Let's begin with the surface our binder covers: a helix that displays a tryptophan, flanked by hydrophobic strand residues and by a loop carrying a proline and a phenylalanine. It belongs to 2,3-diketo-5-methylthio-1-phosphopentane phosphatase from Eubacteriales, and the binder is a nanobody. Every complex here is a computed model, and every binding outcome is a prediction drawn from such models, not a measurement.

Here is the target: MGKTIFVSDFDATITQRDFFLLFIDRFLGEEGRRYLSDYRQMNNPSYQFLNDVFAMHRITVDEYRELVAAIRWDENFPEFLKLLAEKGIDHLILSAGTELYIKDAIALRGLPPQRIISNQGVLADGYIRLQHDKASPFFSEQYGIDKGKVIRWLRSEYDRIYFAGDSLPDVSAAEEADVVFAKAALRRYYQDDTSGRIRPFENYAEIMAVFDKKQKQ

And here is the starting nanobody: QVQLQESGGGLVQAGGSLRLSCAASGSILSMNVNGWYRQAPGKQRELLASITLDGSTDYADSVKDRFTISRDNAKNTVYLQINSLKPEDTAVYYCNSLQKDPDFKLTSYWGQGTQVTVSS

Numbering runs sequentially along each chain, without an antibody scheme. The target's helix includes Trp153 and Ser156, its strands supply Leu92 and Ile117, and its loop holds Pro137 and Phe138. Each round edits the best design so far, which we call the reference.

## Round 1: F104L

The CDR3 edit F104L is predicted to impair binding severely. The binder's Phe104 rests against the target's Leu92, Arg115, Ile117, Trp153 and Leu154. With leucine, the nanobody adopts another pose, where residue 104 only grazes target Phe27. Hydrophobic character alone seems insufficient, and the broad aromatic ring may be what fits.

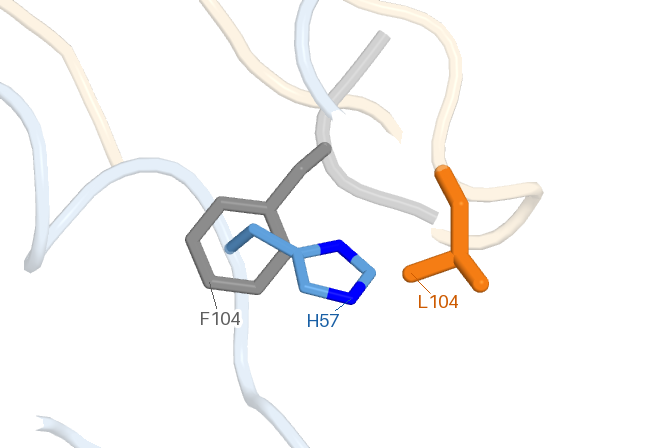
F104L near target His57, with the old binder laid onto the new pose, the old side chain in gray, the new in orange and the target in blue. In every panel, a dashed line is a polar contact in that particular model; the text goes by what most predictions agree on, which may be fewer bonds.

## Round 2: T57L+K100R

Together, T57L+K100R score far below the reference. Beforehand, Thr57 in CDR2 just brushes target Arg152, while Lys100 in CDR3 lies against target Trp153. Afterwards, the nanobody cannot be placed reliably, so we have no new contacts to interpret and cannot tell which edit does the damage.

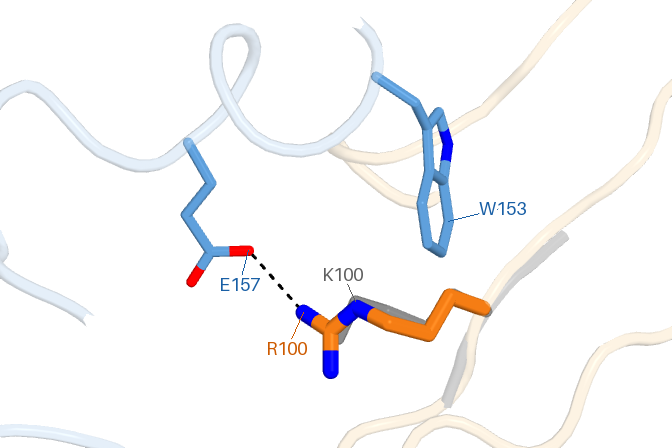
The K100R edit, with target Trp153 and Glu157.

## Round 3: L53G

In CDR2, L53G is predicted to improve binding. Leu53 hardly reaches target Ser156, whereas Gly53 and its neighbor Asp54 both hydrogen bond to that serine through their backbones. The binder's Leu47 also gains contact with target Pro137, and its Asp58 switches salt-bridge partners from target Arg152 to Lys149. Glycine plausibly gives the loop the room or flexibility to settle against the helix. This design becomes the reference.

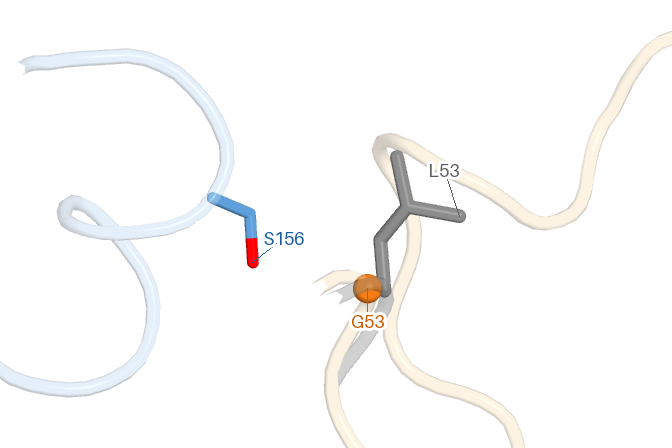
L53G beside target Ser156.

## Round 4: T52Q

Next door, T52Q is predicted to be deleterious. Like threonine, glutamine touches target Trp153, and it adds a hydrogen bond to that residue's backbone. However, the binder loses the backbone bonds from Gly53 and Asp54 to target Ser156, along with the salt bridge from Asp58 to target Lys149. The longer side chain may gain its bond by displacing the loop.

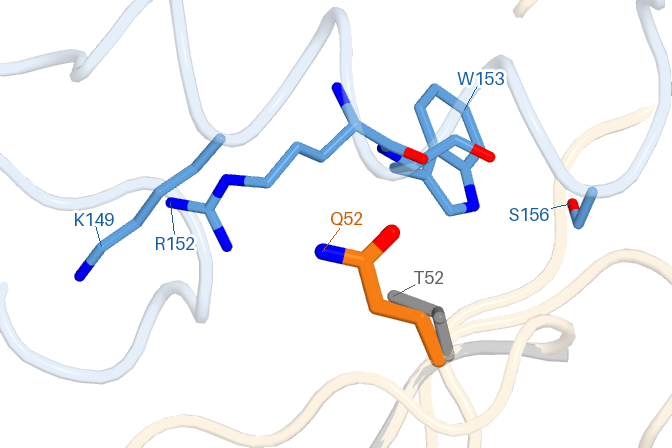
T52Q among target Lys149, Arg152, Trp153 and Ser156.

## Round 5: D54E

Lengthening an acidic side chain with D54E is predicted to be neutral. Glu54 keeps the contact and backbone hydrogen bond with target Ser156 and also reaches Arg155, while the binder's Asp58 regains its salt bridge to target Arg152. These additions bring no evident advantage, so the reference stands.

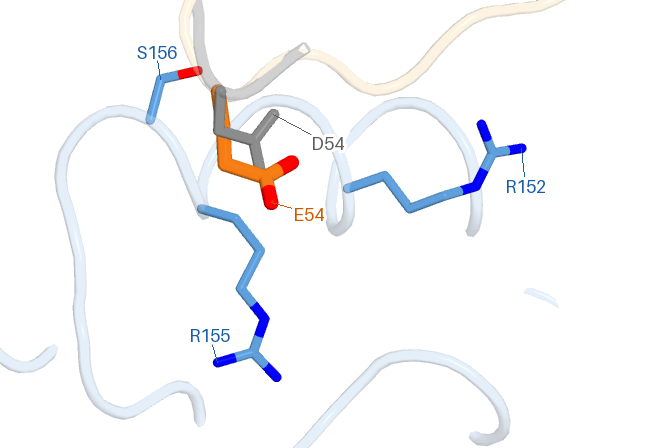
D54E with target Arg152, Arg155 and Ser156.

## Round 6: G53N

With G53N, we expect a weaker binder. Asn53 still hydrogen bonds to target Ser156, and the binder's Asn32 gains a backbone bond to target Trp153. But the backbone bonds from positions 53 and 54 to Ser156 disappear, as does the contact of Leu47 with target Pro137. Since leucine and asparagine both trail glycine, this turn probably fits best without a side chain.

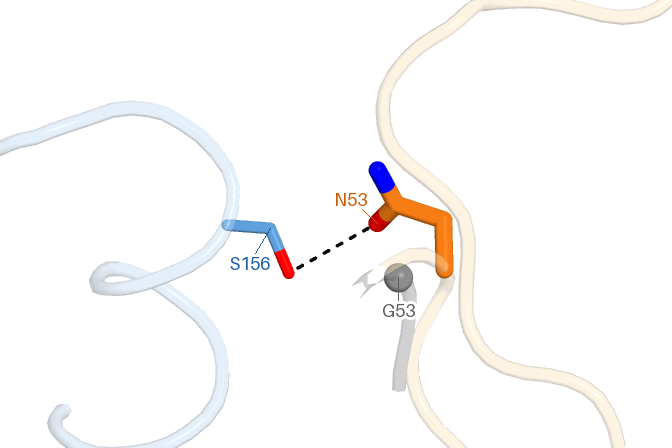
G53N next to target Ser156.

## Round 7: F104G

Back in CDR3, F104G scores below the reference. By now Phe104 nestles among the target's Ile5, Leu92, Arg115, Ile117, Leu154 and Tyr158. Glycine makes no lasting contact, and the nanobody shifts to another pose. That supports the idea that the ring anchors the loop in a largely hydrophobic pocket.

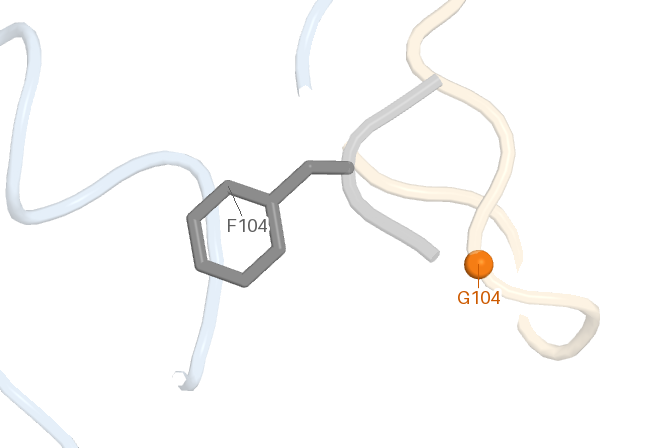
F104G, with the old binder laid onto the new pose and no target residue near enough to draw.

## Round 8: D54W+P102W

The pair D54W+P102W is predicted to impair binding. Trp54 keeps the backbone bond to target Ser156 and adds contact with Arg155, and Trp102 keeps proline's backbone bond to target Arg115. The contacts therefore don't explain the result. Lost proline rigidity or poorly buried bulk could contribute, but neither edit is tested alone.

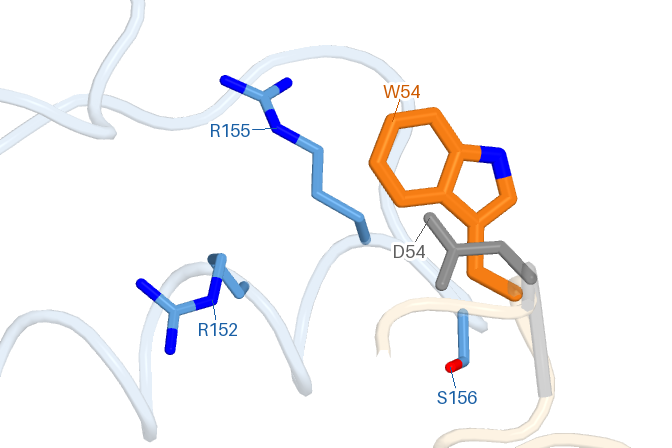
The D54W edit, with target Arg152, Arg155 and Ser156.

## Round 9: L106N

The CDR3 edit L106N is predicted to be strongly deleterious. Leu106 leans on target Trp153, and with asparagine there, no dependable arrangement of the complex emerges. The two side chains are broadly similar in size, which suggests that the trouble is putting a polar amide against an aromatic surface.

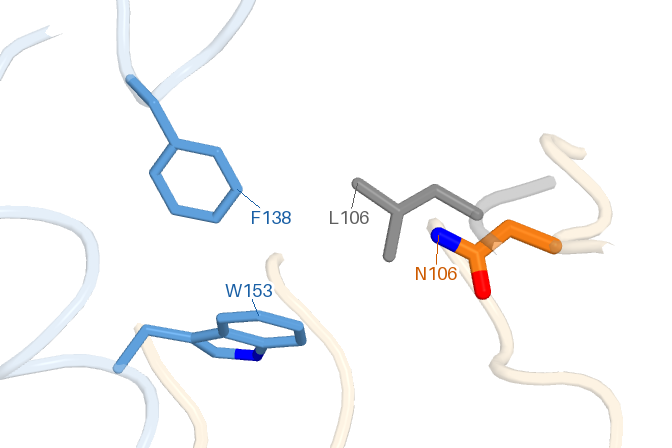
L106N with target Phe138 and Trp153, the variant laid onto the earlier design's pose.

## Round 10: D54N

Exchanging acid for amide with D54N is predicted to be beneficial. Asn54 retains the backbone bond to target Ser156, adds a side-chain hydrogen bond to it, and touches Arg155. Glutamate also reaches Arg155 without benefit, so the added bond or the removal of charge is the likelier explanation. We carry D54N forward alongside L53G.

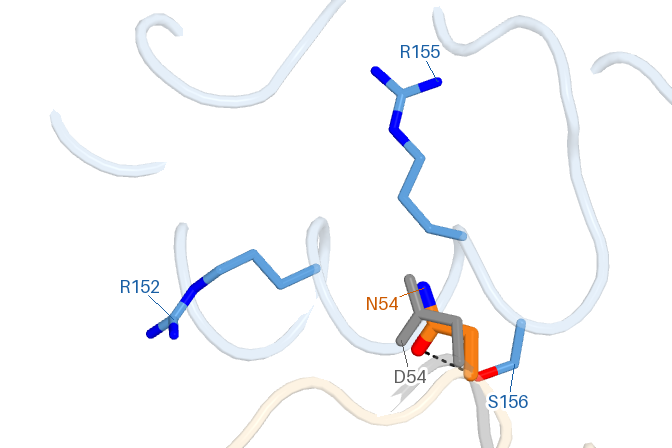
D54N alongside target Arg152, Arg155 and Ser156.

## Round 11: M31N

Moving to CDR1, M31N scores about level with the reference. Met31 lies against target Glu157, and asparagine trades that contact for a backbone hydrogen bond to target Trp153. The exchange appears to be even, and the reference is unchanged.

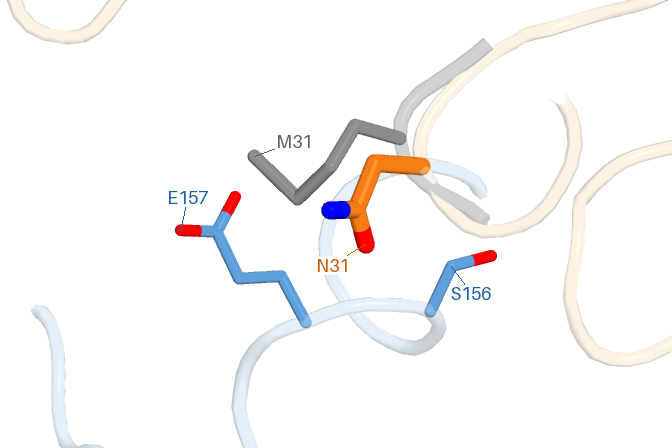
M31N near target Ser156 and Glu157.

## Round 12: M31N+V33L

The combination M31N+V33L is expected to give a stronger binder. Asn31 makes its backbone bond to target Trp153 while also touching Glu157. Leu33 meets the same target residues as valine, namely Pro137, Phe138 and Trp153, but may fill the space between them better. Nearby, the binder's Leu98 gains Trp153 and loses Pro137, while Asn54 gives up target Arg155 and Phe104 gives up Trp153.

Because M31N alone is predicted to be neutral, the gain points to V33L, either by itself or in concert with Asn31. Both edits enter the reference.

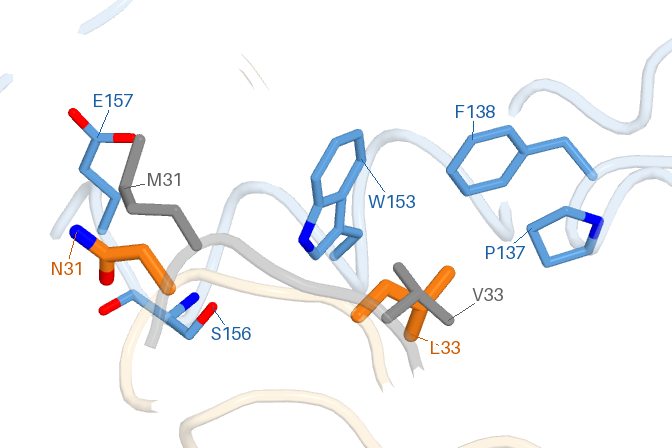
M31N+V33L with target Pro137, Phe138, Trp153, Ser156 and Glu157.

## Round 13: N31S

N31S is predicted to leave binding about the same. Serine preserves the backbone bond to target Trp153 but loses contact with Glu157, and the binder's Asp58 picks up a salt bridge to target Lys149. A bond made through the backbone may explain why this position tolerates different side chains. We keep Asn31.

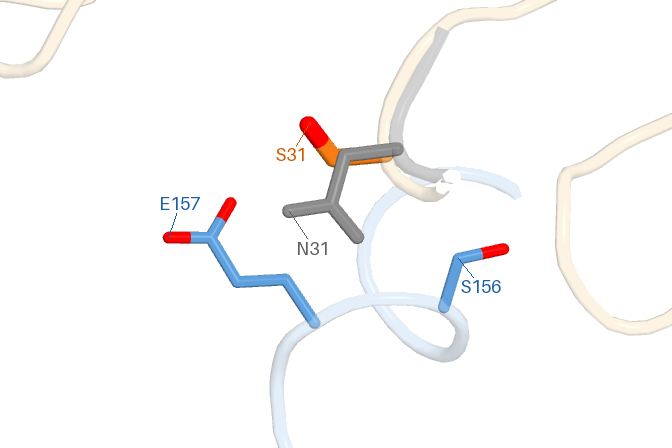
N31S beside target Ser156 and Glu157.

## Round 14: L98W

At the base of CDR3, L98W scores below the reference. Leu98 touches target Phe138 and Trp153, whereas tryptophan leaves both for Pro137, and the binder's Leu47 loses its own contact with that proline. The larger ring seems unable to occupy the space that suits leucine.

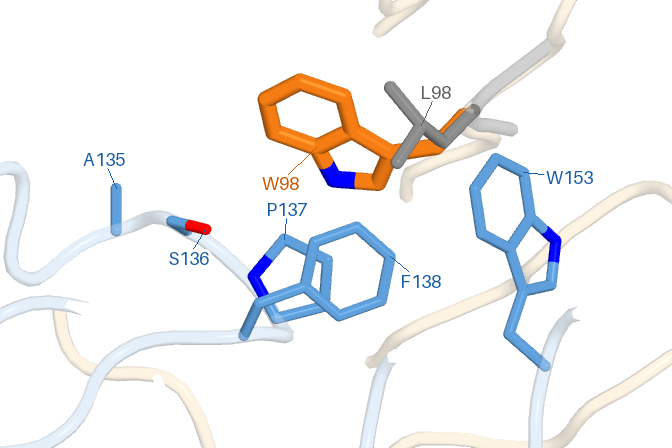
L98W with target Ala135, Ser136, Pro137, Phe138 and Trp153.

## Round 15: L33R+F104V

With L33R+F104V, we expect a much weaker binder. In the reference, Leu33 sits between the target's loop and Trp153, and Phe104 fills the pocket by the strands. The variant docks elsewhere: Arg33 hydrogen bonds to target Tyr35, forms a salt bridge with target Asp52 and touches Met56, while Val104 merely skims target His57. Either the new charge or the missing ring could disrupt the original fit, and this round cannot separate them.

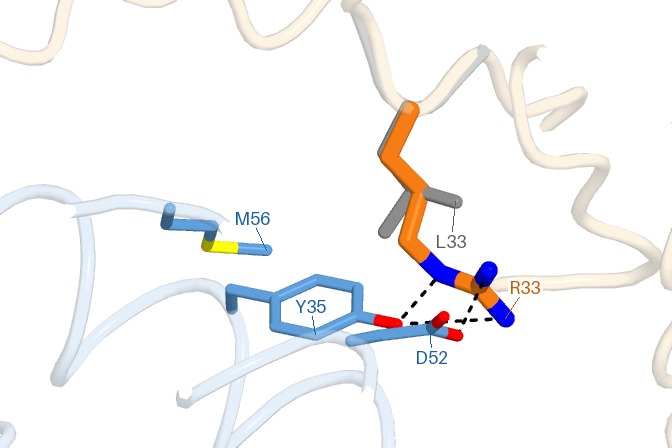
L33R with target Tyr35, Asp52 and Met56, the old binder laid onto the new pose.

## Round 16: F104H

F104H is predicted to impair binding greatly. Of phenylalanine's partners on the target, histidine keeps only Arg115. The binder's Leu98 and Lys100 both come away from target Trp153, Pro102 loses its backbone bond to Arg115, and Lys100 ends up near that arginine's like charge. A smaller, polar ring apparently cannot hold the pocket, and the rest of CDR3 seems to loosen with it.

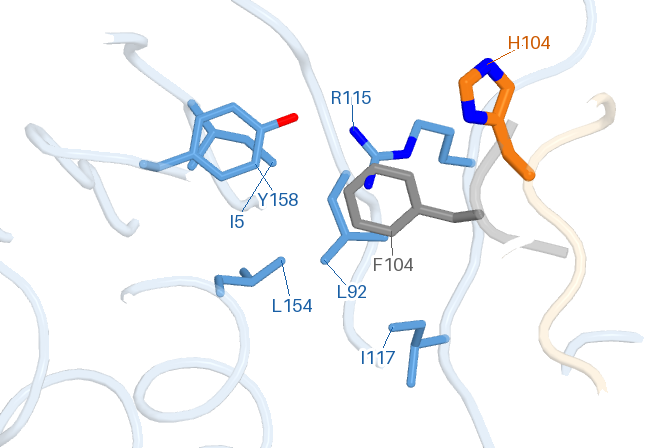
F104H amid target Ile5, Leu92, Arg115, Ile117, Leu154 and Tyr158.

## Round 17: L106M

The edit L106M is predicted to be neutral. Methionine maintains leucine's contact with target Trp153 and extends to Ile117, while the binder's Leu98 loses touch with Trp153. Set beside the asparagine result, this suggests that position 106 needs hydrophobicity more than one exact shape. Leu106 stays.

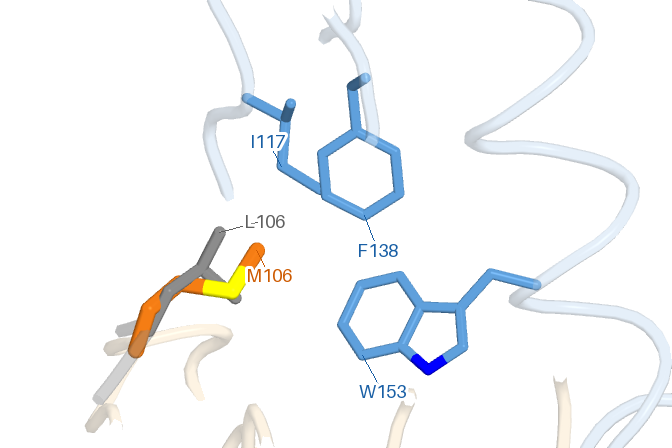
L106M with target Ile117, Phe138 and Trp153.

## What this target wants

The best design overall comes from round 12. It carries M31N+V33L+L53G+D54N, has a confidently modeled interface, and is expected to be a far stronger binder than the starting nanobody.

Its sequence is: QVQLQESGGGLVQAGGSLRLSCAASGSILSNNLNGWYRQAPGKQRELLASITGNGSTDYADSVKDRFTISRDNAKNTVYLQINSLKPEDTAVYYCNSLQKDPDFKLTSYWGQGTQVTVSS

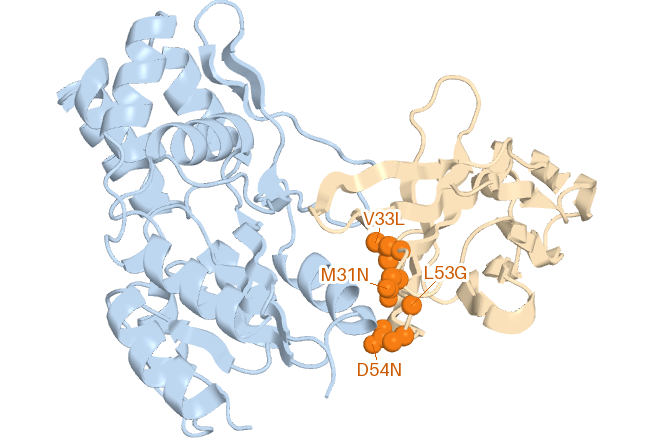
The whole final complex, with the target in pale blue, the binder in pale orange and the side chains that differ from the start as orange spheres.

Above all, the predictions favor phenylalanine at binder position 104, in the pocket formed by the target's Ile5, Leu92, Arg115, Ile117, Leu154 and Tyr158. Around target Trp153 and the neighboring loop, they favor medium-sized hydrophobic side chains: leucine at 33 and 98, and leucine or methionine at 106.

Along the helix, they favor a compact CDR2, with Thr52, Gly53 and Asn54. The hydrogen bonds to target Ser156 deserve some caution, since the final model shows only Asn54 resting against it. Position 31 is permissive. In that model, the binder also has salt bridges from Asp58 to target Arg152 and from Lys100 to target Glu157, hydrogen bonds from Tyr37 to target Ala135 and from the Pro102 backbone to target Arg115, and Leu47 against target Pro137, though none of these positions is tested alone.

The things to avoid are a smaller or more polar residue at 104, a polar one at 106, and extra bulk at 52, 53 or 98. On this surface, the predictions favor a new contact only when the hydrophobic fit and the close approach of CDR2 survive it.